Sequence variants of a nanobody against an ACT domain-containing protein

The site on this ACT domain-containing protein from Fibrobacterota posed a mixed chemical problem. Its strands presented aromatic and aliphatic side chains among small hydroxyl-bearing ones, with acidic and basic residues nearby. A binder had to cover the nonpolar surface while accommodating the polar groups around it.

Target sequence: MKIPQVSVFVSNRPGRLQAVCKSLADAGVNLLSLTLADSGEFGLIRLIVSDPEKAVDVLAKAGLSATITDVVACPVNAAIGGLAELLSTAVGSQQIDYMYAYPSTLNGSNIMILRFQDTEKAIEALEATHFKAISKEELLG

Starting nanobody: QLQLVESGGGLVQAGGSMRLSCAASRNFDIPLMGWHRQAPGKQRELVAKIYQGIAEYADSVKGRFTISRDNTKNTVYLQMNSLKVEDTAVYYCAAVPFGRPEYYWGQGTQVTVSS

Computed backbone of the complex, before any changes:
């Protein structure tokens, strides 16, 4: 139940995000989610895309350092407290490096993207709960 | 966990040369590596960084220092020539891995330039 996130390292220059988005669009890679983690000097662009391996190849040819990072997509109840419920399980005891919201819902649920320090242990913790991690096929389809 | 191991520091006379090395854990994908230094009573400052084969230097070291990197060993080097007393500092290896956009630091190595 791993989602292949594309991680892109960028220097802090104007137009860096525009260049990434244009490169993907020119190659026919659909951008499904994007977030930026920035330290002022450089940044990490985190992408969910329709074709992750093509994205990495396209970005490398554009002179950008990119790799695949495994993340987990969790459905959370759209009602008040949905994320708190997820985090109250054994999932909340796992080391979470970062998280962000996916802009679309699935079957009425909000989707949270989570990067864990130990993805395999986090998946095991999820499997002990009523939450079902969203497959790549479900998320990208 | 990302580990950075520096070597190569020590005492050198002004006008001399010294080479620093820093090996990072092999299991990490590290897009940016570099060197910073901190002189007594001063703030830590950039010396050199390297990203995608492109080096960037502080003005105070341009033409004297050279940064290079062996990506197969995750190792960054700093060749320091024409050393000045003002170069005396603790030199820290710096790395920014995929995952978090912030520096990880080595323990530091002392470089002392005597007149």
């Amino acid at each position: 139940m791993k989602i292949p996130q594309v991680s892109v390292f960028v220097s802090n220059r104007p137009g860096r995000l525009q260049a990434v988005c244009k490169s993907l669009a020119d190659a026919g890679v659909n951008l499904l989610s994007l977030t930026l983690a920035d330290s002022g000097e450089f940044g990490l662009i985190r992408l969910i895309v329709s074709d992750p391996e093509k994205a990495v190849d396209v970005l490398a040819k554009a002179g950008l350092s990119a790799t695949i990072t495994d993340v987990v997509a969790c459905p959370v109840n759209a009602a008040i407290g949905g994320l708190a419920e997820l985090l109250s399980t054994a999932v909340g005891s796992q080391q979470i490096d970062y998280m962000y919201a996916y802009p679309s819902t699935l079957n009425g649920s909000n989707i949270m993207i989570l990067r864990f320090q130990d993805t395999e242990k986090a998946i095991e913790a999820l499997e002990a709960t009523h939450f079902k991690a969203i497959s790549k096929e479900e998320l990208l389809g | 966990q990302l580990q950075l191991v520096e070597s190569g520091g020590g005492l050198v006379q002004a006008g001399g040369s010294m080479r620093l090395s820093c090996a990072a854990s092999r299991n990490f994908d590290i897009p940016l590596m570099g060197w910073h230094r901190q002189a007594p009573g001063k703030q830590r400052e950039l010396v050199a960084k390297i990203y995608q084969g492109i080096a960037e230097y502080a003005d105070s070291v341009k033409g004297r220092f050279t940064i290079s990197r062996d990506n197969t060993k995750n190792t960054v080097y700093l060749q320091m020539n024409s050393l000045k007393v003002e170069d005396t500092a603790v030199y820290y290896c710096a790395a920014v891995p995929f995952g978090r956009p912030e520096y990880y630091w080595g323990q530091g190595t002392q470089v002392t330039v005597s007149s």

All structures and the effects of all edits were inferred from computational predictions, not measured. Residues are numbered sequentially along each chain, without an antibody scheme.

In the starting model, binder P31 and L32 (CDR1), Y51 (CDR2), and V96 and F98 (CDR3) surrounded target F9. Binder V96, P101 and Y103 lay against target F42, while binder K49 and Y103 engaged target E41. Each edit was made on the best design so far, called the parent.

Design 1. P101D replaced a CDR3 proline that rested on target A37, D38, F42 and L44 and made a backbone hydrogen bond to S39. The mutant was predicted to bind less avidly than the parent, which was retained. It could not be placed reliably on the target. Exchanging a rigid nonpolar ring for a carboxylate beside target D38 was probably unfavorable.

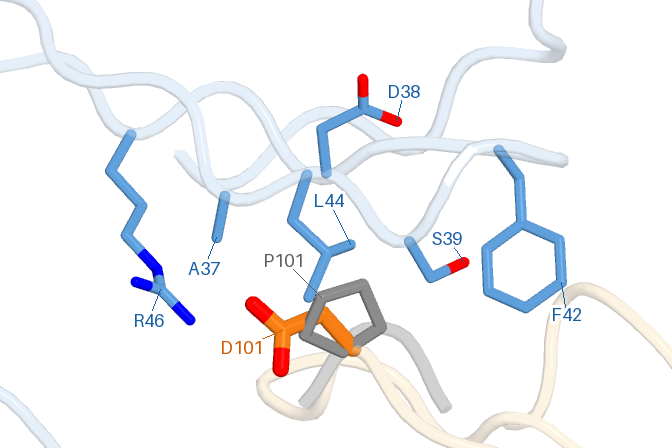
P101D laid onto the parent's pose, with the old side chain in gray, the new one in orange, and target A37, D38, S39, F42, L44 and R46 in blue. These views use one predicted model apiece and draw its polar contacts as dashes; the text follows the consensus of the predictions, so the two can differ.

Design 2. D29A shortened a CDR1 aspartate that only grazed target T67. The binder ended up with about the same predicted affinity, and the edit was not kept. A29 had no persistent target contact, while binder P101 gained packing against target S39. The aspartate apparently contributed little in this parent.

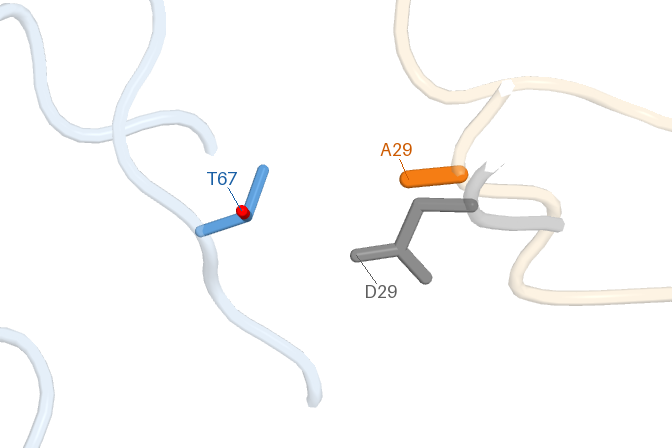
D29A beside target T67.

Design 3. E102L put leucine in place of a CDR3 glutamate that lightly touched target F42. This variant was modelled as a weaker binder than the parent and was set aside. Its binding geometry was uncertain, so contacts did not explain the loss.

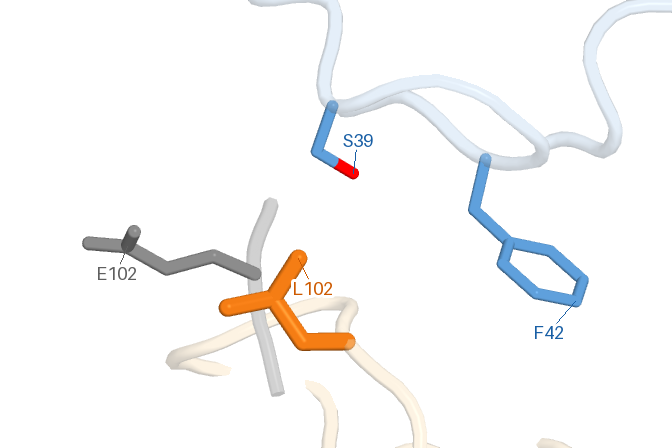
E102L with target S39 and F42.

Design 4. Q52D introduced an acid at a CDR2 position where glutamine had leaned on target S65. Predicted affinity was higher, and this design became the parent. D52 formed a salt bridge with R16, on a target helix, and hydrogen bonds to both the side chain and backbone of target S65. Neighboring binder Y51 gained contact with target S11 but lost its S65 packing and its hydrogen bond to the F9 backbone, and binder V96 left target F9. The carboxylate's new polar interactions seemingly outweighed these losses.

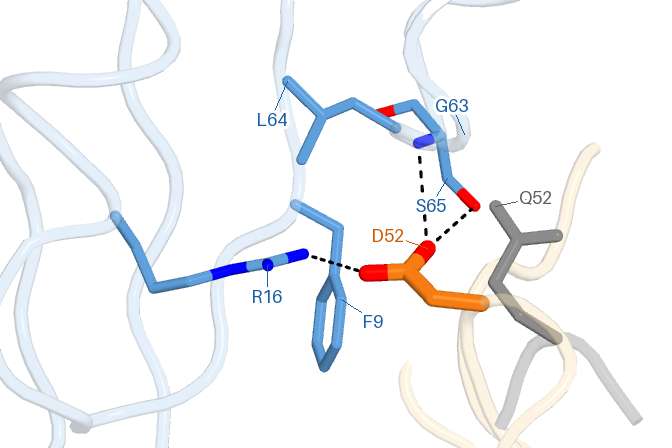
Q52D with target F9, R16, G63, L64 and S65.

Design 5. Y51N exchanged the CDR2 tyrosine lying against target F9 and S11 for a small amide. The resulting binder was computed to be about as tight as the parent, which stayed in place. N51 still touched target F9 and hydrogen-bonded to S65. Binder V96 regained target F9, whereas binder E56 lost a salt bridge to target R13. Gains and losses may have cancelled.

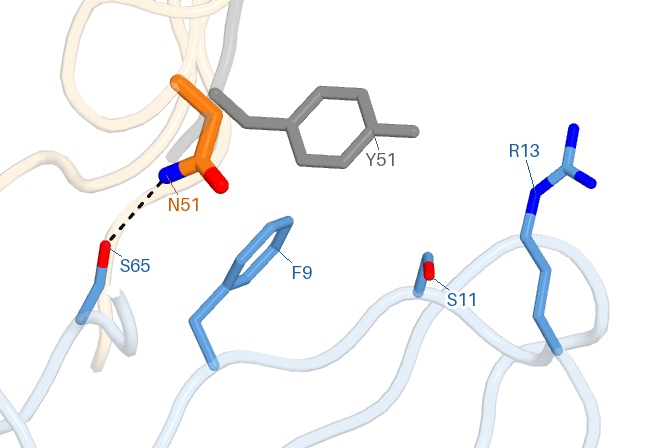
Y51N with target F9, S11, R13 and S65.

Design 6. G99E added a side chain to a CDR3 glycine whose backbone hydrogen-bonded to target R46. The mutant was expected to bind more avidly than the parent and was carried forward. E99 kept that bond and made no new contact, leaving the gain unexplained. Reduced loop flexibility or longer-range attraction to target arginines may have contributed.

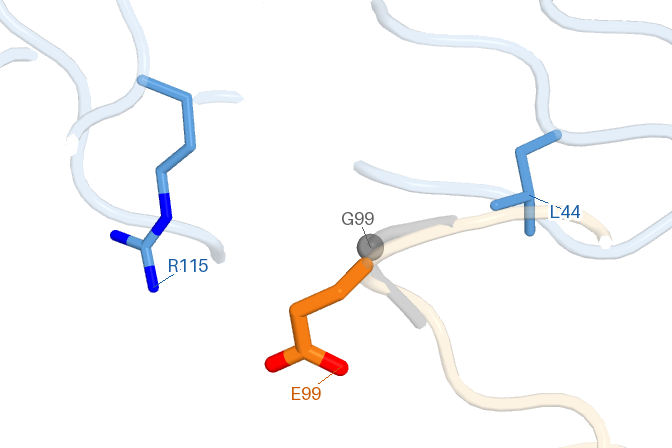
G99E with target L44 and R115.

Design 7. P97T replaced a CDR3 proline in marginal contact with target L44. The nanobody ended up binding better in the prediction and became the parent. T97 remained just as peripheral, but binder E99 now formed a salt bridge with target R115, while also approaching the like-charged target D97. The benefit was probably indirect, with removal of the proline ring letting the loop reposition its glutamate.

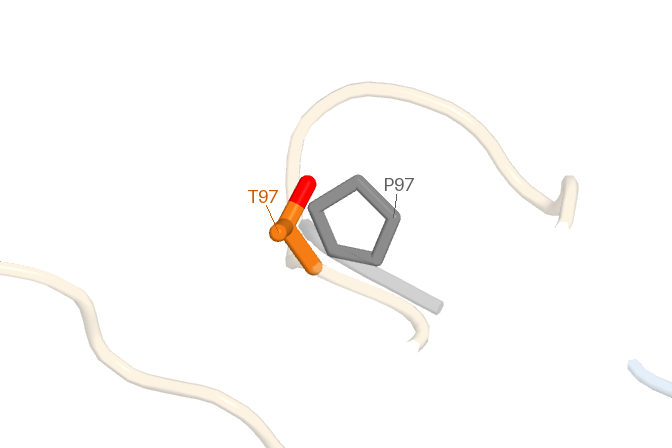
P97T, with no target residue near enough to be drawn.

Design 8. P101L substituted leucine for the proline that covered target A37, S39, F42 and L44 and made a backbone hydrogen bond to S39. The variant was a weaker predicted binder than the parent and was dropped. L101 contacted target A37, D38, F42, G43 and L44, but the hydrogen bond disappeared. Together with P101D, this suggested that proline supplied a backbone shape that hydrophobicity alone could not replace.

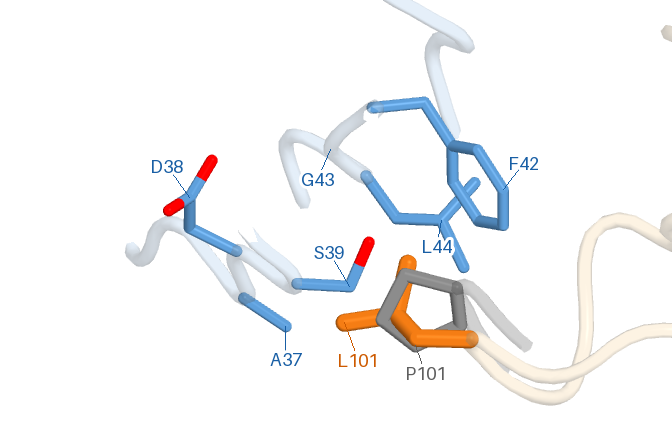
P101L with target A37, D38, S39, F42, G43 and L44.

Design 9. R100A truncated a CDR3 arginine that brushed target L44, R46 and D97. Computed affinity was similar, and the parent was unchanged. A100 stayed in slight contact with target L44 and R46. Neither the length nor the charge of arginine appeared necessary.

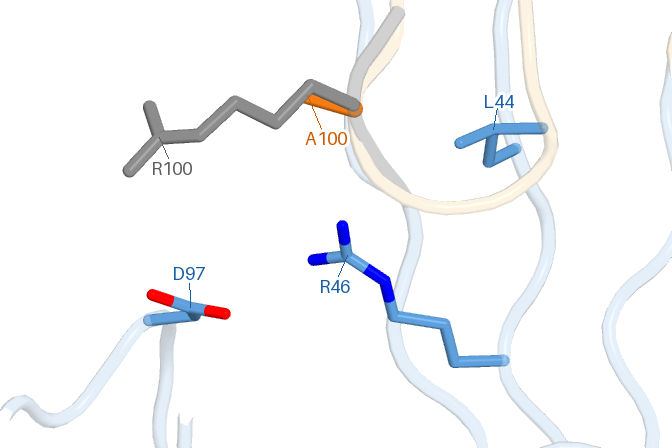
R100A with target L44, R46 and D97.

Design 10. V96Y enlarged the CDR3 valine that sat against target F42. The resulting binder was predicted to be looser than the parent and was not retained. Y96 reached target F9, F42 and L44 and hydrogen-bonded to S39 and the F42 backbone. Binder L32, K49 and Y51 also met target F42. However, binder P101 lost its packing on target S39 and F42, and binder Y51 lost target S11. The bulky ring may have made its contacts at the expense of a better existing fit.

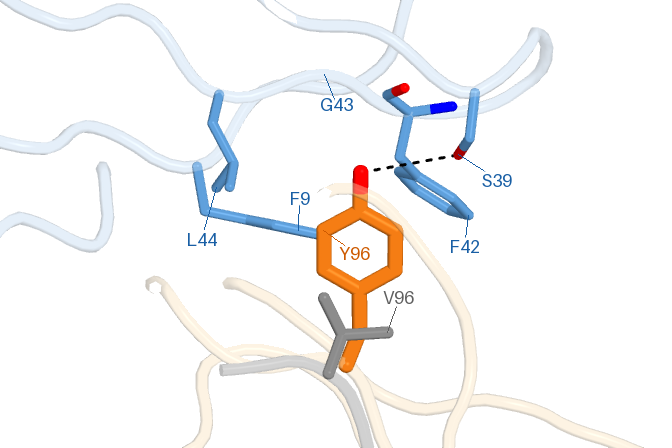
V96Y with target F9, S39, F42, G43 and L44.

Design 11. R100G removed the whole side chain of the arginine skirting target L44, R46 and D97. The mutant was expected to bind less avidly than the parent, so arginine stayed. Like alanine, G100 made only glancing contact with target L44 and R46. Because alanine had been tolerated, the added backbone freedom of glycine was the likelier cost.

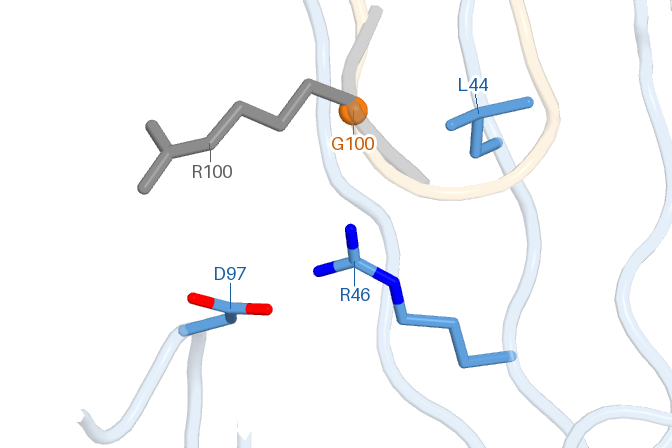
R100G with target L44, R46 and D97.

Design 12. P31Y placed tyrosine where a CDR1 proline had rested on target F9. The nanobody ended up binding far worse in the prediction, and the parent was kept. No dependable arrangement of the complex emerged. The larger ring may not have fitted, or the loop may have needed the constraint of proline.

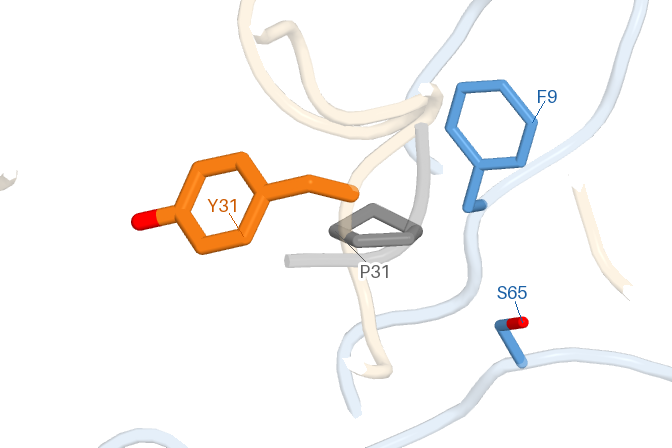
P31Y laid onto the parent's pose, with target F9 and S65.

Design 13. P31N replaced the same proline, against target F9, with asparagine. This variant was modelled as a much weaker binder than the parent and was discarded. N31 touched target F9 and hydrogen-bonded to S65, but binder L32 shifted from target F9 to F42. Binder Y51 also lost target S11, and binder D52 lost its bond to the target S65 backbone. Since large and small replacements both fared poorly, proline probably helped organize this part of the interface.

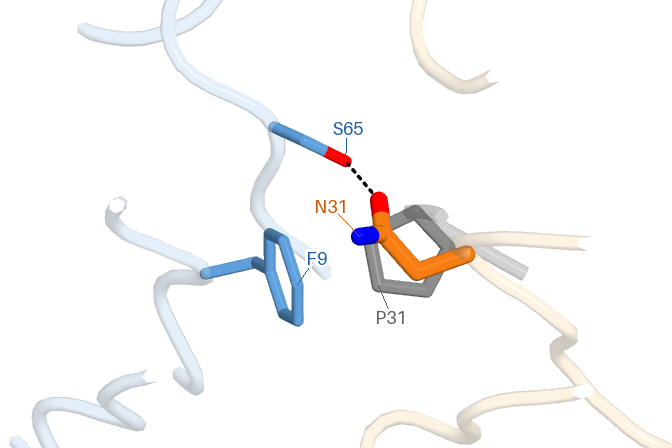
P31N with target F9 and S65.

Design 14. E99Y replaced the CDR3 glutamate that paired with target R115, lay near target D97 and made a backbone hydrogen bond to target R46. Predicted affinity was lower, and glutamate was retained. Y99 preserved the backbone bond and lay against target T69 and R115. That packing, even with the nearby acid repulsion removed, apparently did not repay the lost salt bridge.

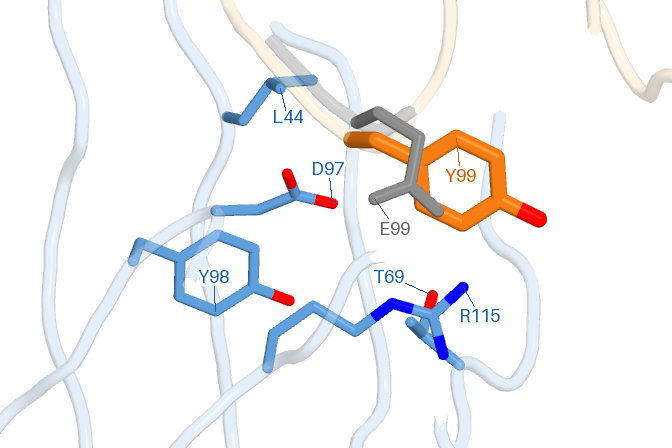
E99Y with target L44, T69, D97, Y98 and R115.

Design 15. Y51F removed the hydroxyl from the CDR2 tyrosine contacting target F9 and S11. The resulting binder was computed to be looser than the parent and was not adopted. F51 lay against target F9 and S65, and binder D52 lost both hydrogen bonds to that serine. Binder L32 and P101 gained contacts with target F42 and G43, respectively. As asparagine had been tolerated in an earlier parent, a polar group at binder position 51 may have helped preserve the adjacent hydrogen bonds.

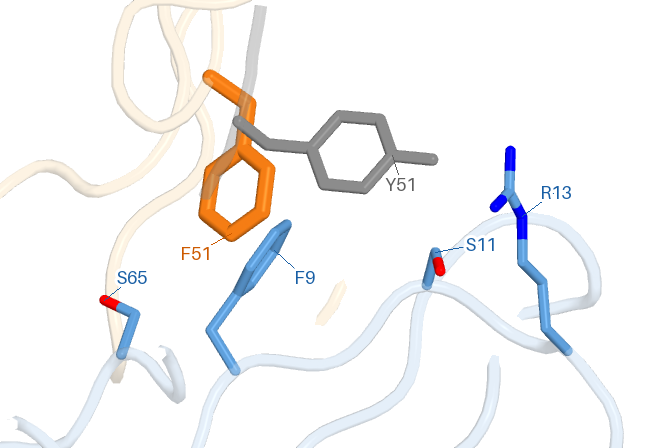
Y51F with target F9, S11, R13 and S65.

Design 16. F98Q put an amide in place of the CDR3 ring spanning target S7, V8, F9, S65, A66 and T67. The mutant was predicted to bind less avidly than the parent and was not kept. Q98 hydrogen-bonded to target S7 and the S65 backbone but packed against only S7 and T67. These bonds, formed in competition with water, probably could not replace the ring's broad coverage of the strands.

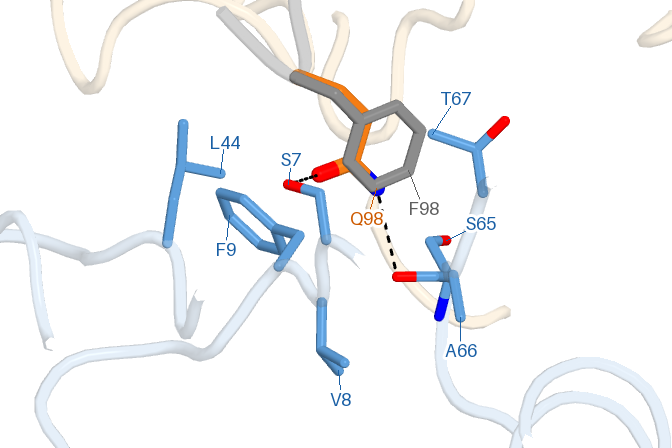
F98Q with target S7, V8, F9, L44, S65, A66 and T67.

Design 7, carrying Q52D, P97T and G99E, ranked highest overall and was predicted to bind far better than the starting nanobody. Its interface was modelled with confidence.

Final sequence: QLQLVESGGGLVQAGGSMRLSCAASRNFDIPLMGWHRQAPGKQRELVAKIYDGIAEYADSVKGRFTISRDNTKNTVYLQMNSLKVEDTAVYYCAAVTFERPEYYWGQGTQVTVSS

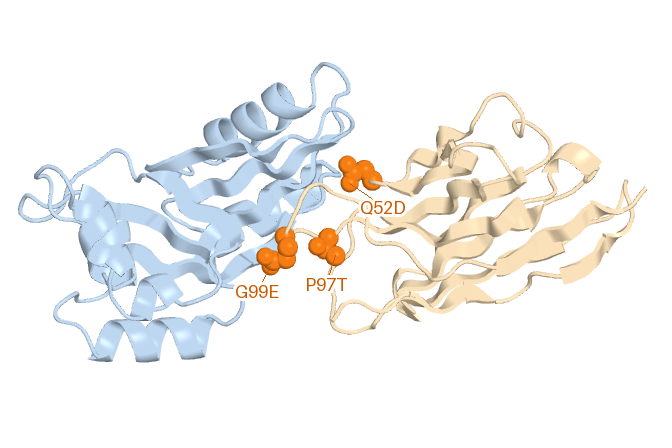
The final complex, with the target in pale blue, the binder in pale orange, and the side chains changed by Q52D, P97T and G99E as orange spheres.

Overall, the predictions favored a closely fitted nonpolar center around target F9, F42 and L44. On the binder, this meant prolines at 31 and 101, a compact valine at 96 and an aromatic ring at 98, supported by L32 and Y103, which were not varied. Around that center, they favored aspartate at 52 to hydrogen-bond with target S65, although its salt bridge to target R16 was absent from the final model. They also favored glutamate at 99 facing target R115, accompanied by threonine at 97. Binder K49 and E56, also untested, paired with target E41 and R13.

Binder position 51 accepted tyrosine or asparagine, both with polar groups, and positions 29 and 100 tolerated alanine. The predictions most strongly disfavored replacing P31. They also went against replacing P101, phenylalanine at 51, tyrosine at 96 or 99, glutamine at 98, glycine at 100 and leucine at 102, even where the new side chain added contacts.